Client: My target is a response regulatory domain-containing protein from Betaproteobacteria: MSSARATDPPPGTLNCFLVEDSPLIRENLIATLQEMLDLEVVGQAEDEAGALRWLHDEAVPCDIVIIDIFLKRGTGLSLLPKARLLQPEAKLVVLSNYATADMRRRCAELGADRVFDKSSELDELIAYCLDLASSRA

My starting binder is a nanobody: QLQLVESGGGLVQAGGSLRLSCTASGSTYVAGWFRQGPGKEREFVAYIDLNDDEIYYADSVKGRFTISRDNAKNTLYLQMNSLKSEDTAVYYCAAISANDPRRAVWGKGTRVTVSS

Where do they meet?

Consultant: On a mostly helical target patch that includes H56, P81, K82, R84, L85, L86, P88 and E109 to G111. Numbering is sequential along each chain, not by an antibody scheme. Every structure and outcome here is computed, not measured.

Client: Binder A104 only grazes target R84 and P88. Does A104V hurt or help binding?

Consultant: It is predicted to help, and is carried forward. Valine rests against target R84, L85 and P88, so its two extra methyl groups probably fill space that alanine leaves empty.

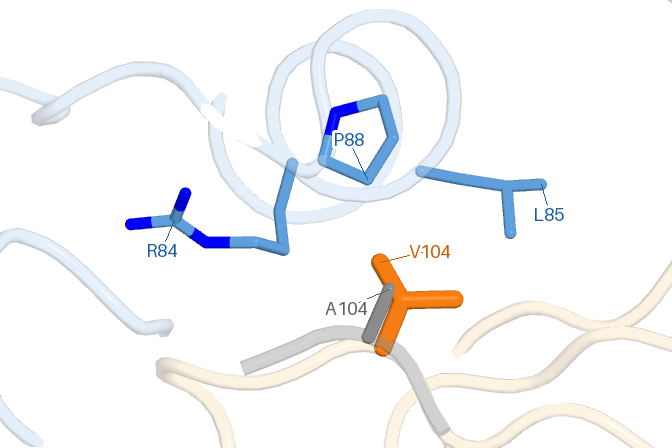
A104V beside target R84, L85 and P88, with the old side chain gray, the new one orange and target residues blue. Throughout, dashed lines are the polar contacts of just the one model drawn; the description keeps to bonds found in a majority of the models.

Client: Binder V30 lies against target P81 and L85. Does V30A tend to improve or spoil binding?

Consultant: It tends to spoil predicted binding relative to the best design so far, so V30 stays. Alanine keeps target L85 but loses P81, apparently too short to cover both.

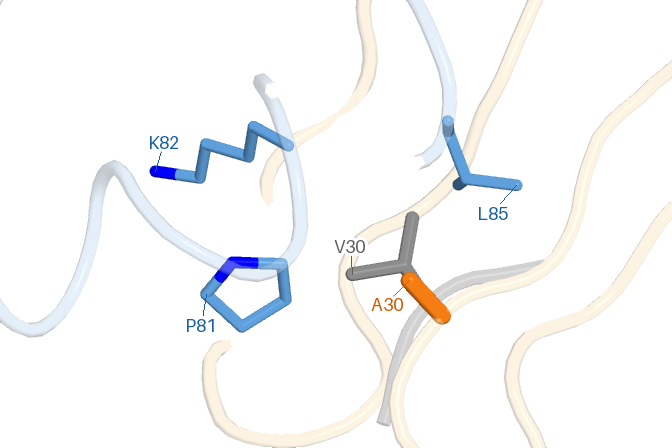
V30A beside target P81, K82 and L85.

Client: Binder Y29 contacts target L110, and binder Y56 contacts target L52 and H56. Does Y29N/Y56F make a better or a worse binder?

Consultant: Neither; it is modelled as comparable and is not kept. Phenylalanine holds the same contacts, suggesting the hydroxyl is dispensable. Asparagine only brushes target E109, and both it and binder P101 lose target L110.

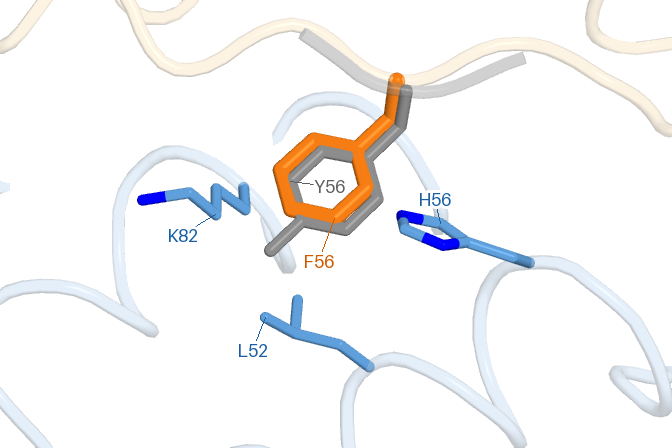
Y56F beside target L52, H56 and K82.

Client: Binder R102 touches target G111 and A112, and its backbone hydrogen-bonds to target R84. Does the R102K variant outperform the best design so far?

Consultant: No, predicted performance is on par, so R102 stays. Lysine retains the backbone bond and target G111, which may be why losing target A112 and some packing elsewhere costs little.

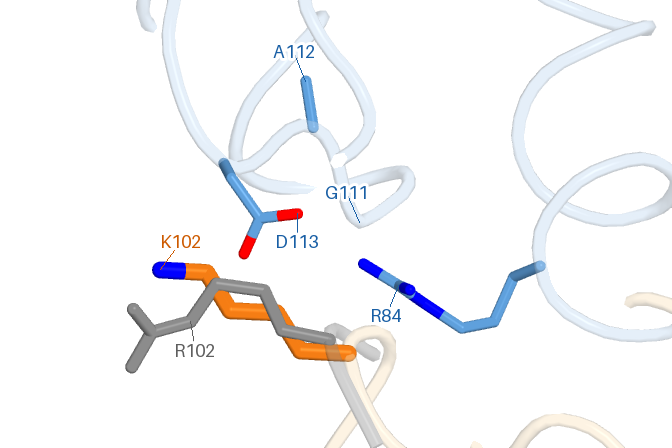
R102K beside target R84, G111, A112 and D113.

Client: Binder A94 just reaches target L85. Is A94T an upgrade?

Consultant: No, a predicted downgrade, and it is dropped. Threonine presses against target L85, but binder V30 loses its own contact there. The added bulk may disturb the fit around that leucine.

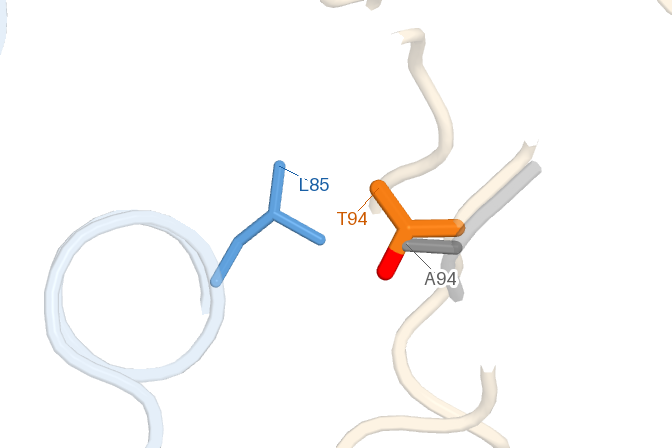
A94T beside target L85.

Client: Binder I96 sits against target R84 and L85. Does I96H hurt or help?

Consultant: It is expected to hurt, so it is set aside. Histidine keeps target R84 and hydrogen-bonds to the backbone of target P81, but leaves L85, while binder P101 loses target L110 and G111. A polar ring seems a poor replacement for aliphatic packing here.

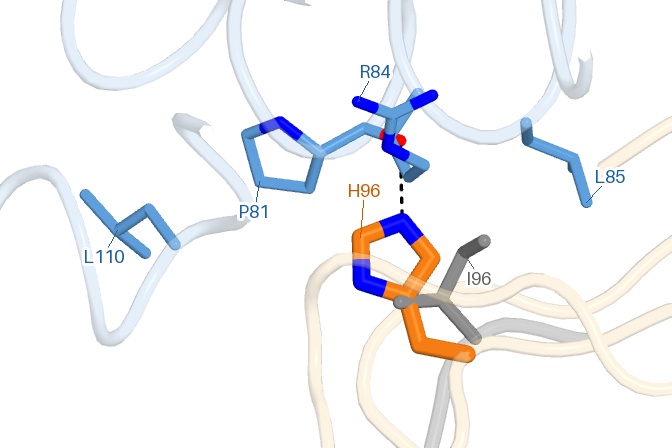
I96H beside target P81, R84, L85 and L110.

Client: Binder D52 forms a salt bridge with target K82. Does D52L improve or spoil binding?

Consultant: It improves predicted binding greatly, and is carried forward. Leucine only skims target S78 and K82, while binder Y56 gains target K82 and binder P101 loses target L110. These contacts don't explain so large a gain. Possibly it helps to remove a charge from an acidic cluster that includes binder D49 and E54.

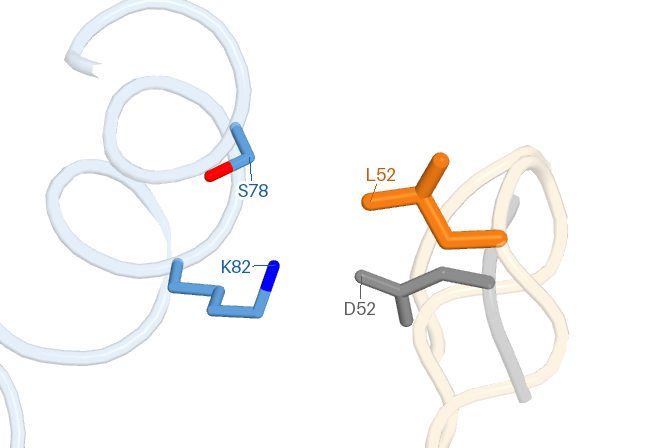
D52L beside target S78 and K82.

Client: Binder I96 contacts target R84 and L85, while binder S97 has no lasting target contact. Does I96V/S97G make a better or a worse binder?

Consultant: A better one by prediction, and both mutations are kept. Valine holds the same partners, glycine has none, and binder Y29 and P101 gain target L110, though contacts with target E109 and A112 are lost. The loop may settle more comfortably, but neither mutation can be credited alone.

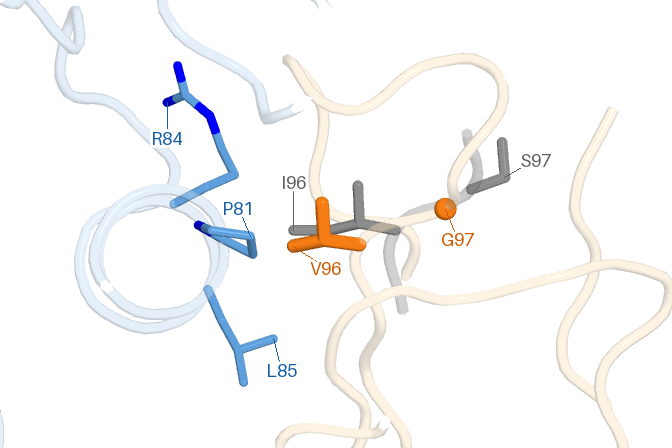
I96V/S97G with target P81, R84 and L85.

Client: Binder E54 grazes target K82, and binder P101 lies on target L110 and G111. Does E54Y/P101S outperform the best design so far?

Consultant: No, it is computed to underperform and is dropped. Tyrosine meets target K82, serine hydrogen-bonds to the backbone of target E109 and G111, and binder R102 gains a salt bridge to target D113. However, binder Y56 loses target L52 and K82. That, or losing proline's rigidity, may outweigh the gains.

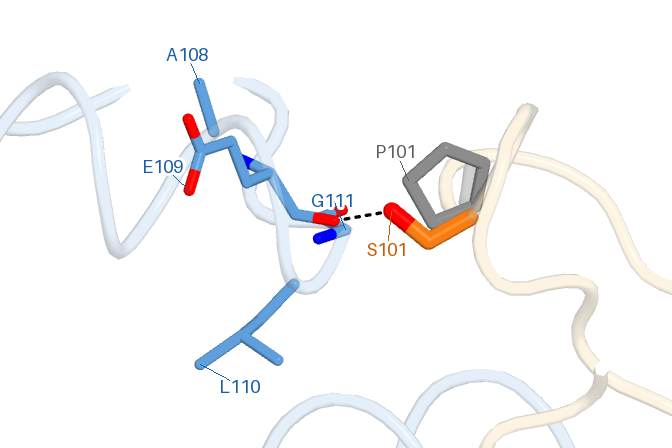
P101S beside target A108, E109, L110 and G111.

Client: Binder V96 and V104 both touch target R84 and L85, and V104 also reaches target P88. Is V96I/V104A an upgrade?

Consultant: No, a modelled downgrade, so both valines stay. Isoleucine keeps the same partners, but alanine loses target L85 and scarcely reaches R84 and P88. Given the result for A104V alone, position 104 probably accounts for at least part of the loss.

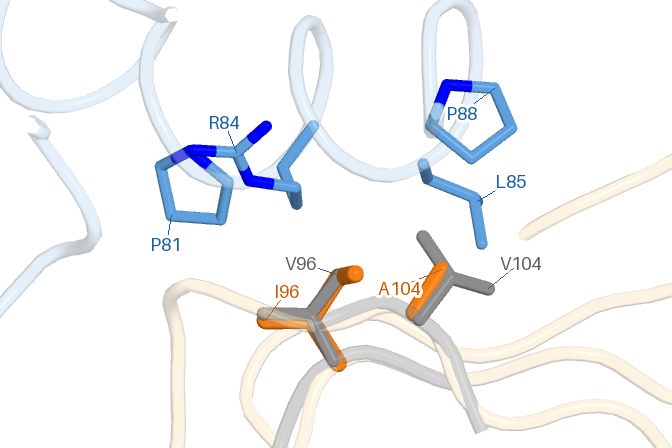
V96I/V104A beside target P81, R84, L85 and P88.

Client: Binder D49 makes a salt bridge with target K82, and binder L52 skims target S78 and K82. Does D49G/L52F hurt or help?

Consultant: It hurts predicted binding and is not kept. Neither new residue holds a stable target contact, and binder E54 replaces binder Y56 against target K82. Losing this salt bridge is a plausible cause, though the phenylalanine may contribute.

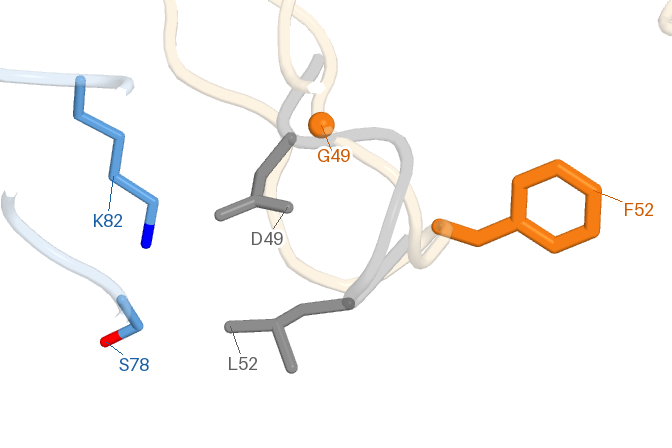
D49G/L52F with target S78 and K82.

Client: Binder V96 rests on target R84 and L85. Does V96D improve or spoil binding?

Consultant: It is predicted to spoil it badly, so V96 stays. Aspartate loses both partners and merely brushes target P81, while binder Y29 loses its hydrogen bond to target E109. Burying a charge beside a leucine is probably costly, even with an arginine nearby.

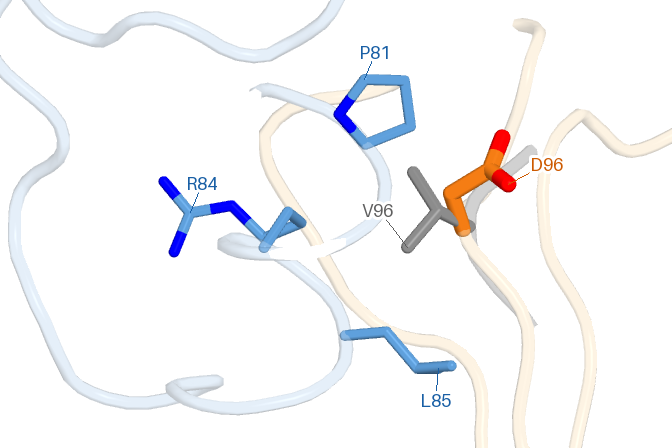
V96D beside target P81, R84 and L85.

Client: Binder L52 lightly touches target S78 and K82, while binder R102 contacts target G111 and D113 and bonds through its backbone to target R84. Does L52T/R102D make a better or a worse binder?

Consultant: A worse one in the model, and it is dropped. Threonine has no stable contact, and aspartate keeps only the backbone bond. Binder Y56 trades target L52 and K82 for a hydrogen bond to target D57. Repulsion from target D113 could matter, but the two mutations' effects can't be separated.

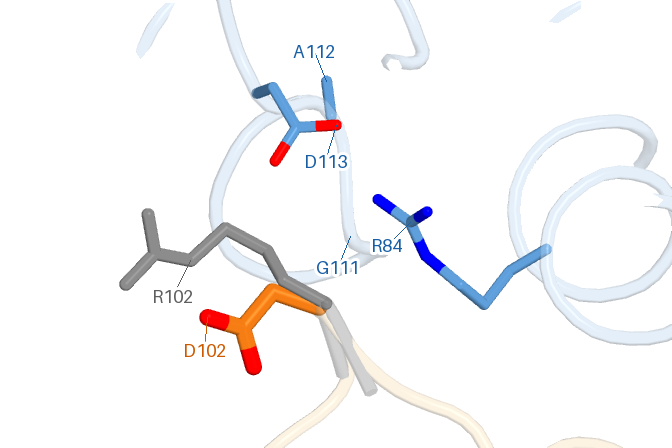
R102D beside target R84, G111, A112 and D113.

Client: Binder V30 covers target P81 and L85, and binder R103 grazes target R84. Does V30K/R103K outperform the best design so far?

Consultant: No, it is predicted to underperform by a wide margin and is discarded. The variant can't be placed reliably, so its contacts are unknown. I suspect the long, charged lysine at nonpolar position 30, although R103K isn't ruled out.

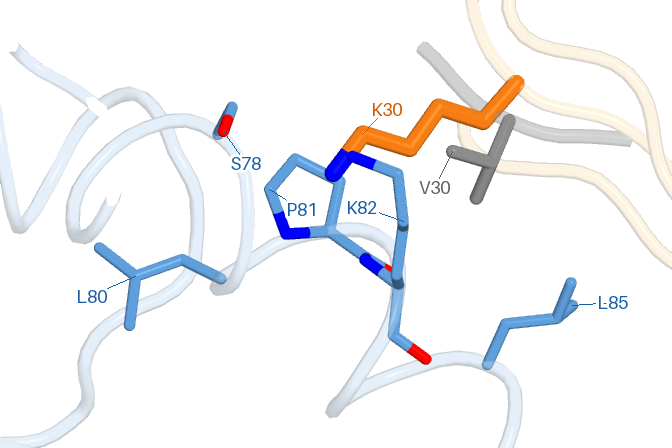
V30K laid onto the earlier design's pose, with target S78, L80, P81, K82 and L85.

Client: Binder V104 nestles against target R84, L85 and P88. Is V104W an upgrade?

Consultant: No, a large predicted downgrade, so V104 stays. No trustworthy bound arrangement emerges. Presumably the space that accepts valine is too small for tryptophan.

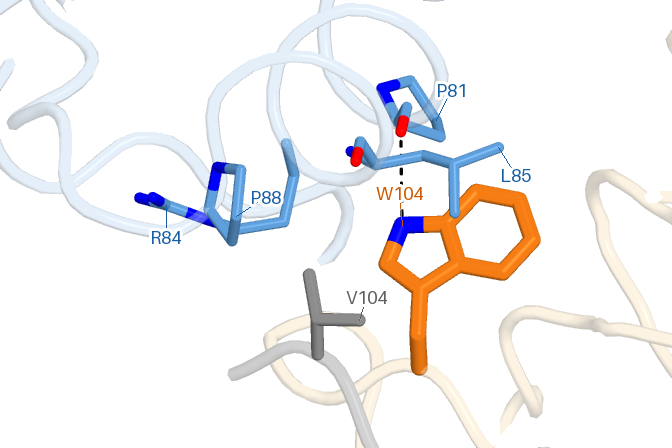
V104W with target P81, R84, L85 and P88.

Client: Which variant ranks best overall?

Consultant: The one carrying D52L/I96V/S97G/A104V, which has a confidently modelled interface and far better predicted binding than the start: QLQLVESGGGLVQAGGSLRLSCTASGSTYVAGWFRQGPGKEREFVAYIDLNLDEIYYADSVKGRFTISRDNAKNTLYLQMNSLKSEDTAVYYCAAVGANDPRRVVWGKGTRVTVSS

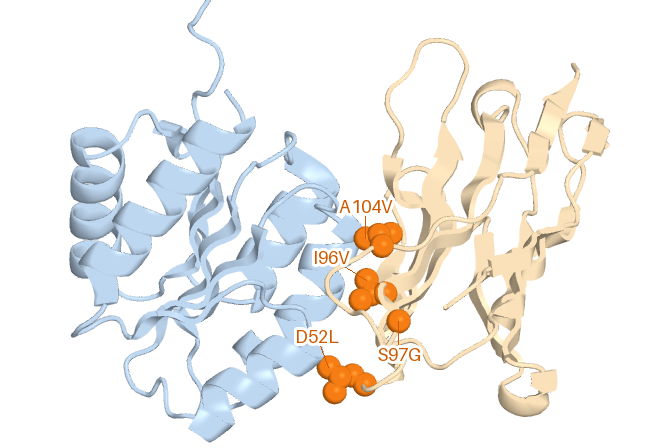
The final complex, with the target pale blue, the binder pale orange and side chains that differ from the start as orange spheres.

Client: What does this target want from a binder?

Consultant: The predictions favor closely fitted nonpolar side chains around target L85: valine at binder positions 30 and 104, valine at 96 together with G97, and alanine at 94. Binder F34, F44, Y47, Y56 and W106 add aromatic packing. Near target K82, they favor keeping binder D49 for its salt bridge, with leucine rather than aspartate at 52. Binder P101 covers target L110 and G111, and position 102 accepts arginine or lysine.

They disfavor shrinking binder position 30 or 104, tryptophan at 104, threonine at 94, histidine or aspartate at 96, and probably lysine at 30. Extra hydrogen bonds and salt bridges don't reliably improve predicted binding, especially when packing is lost in exchange.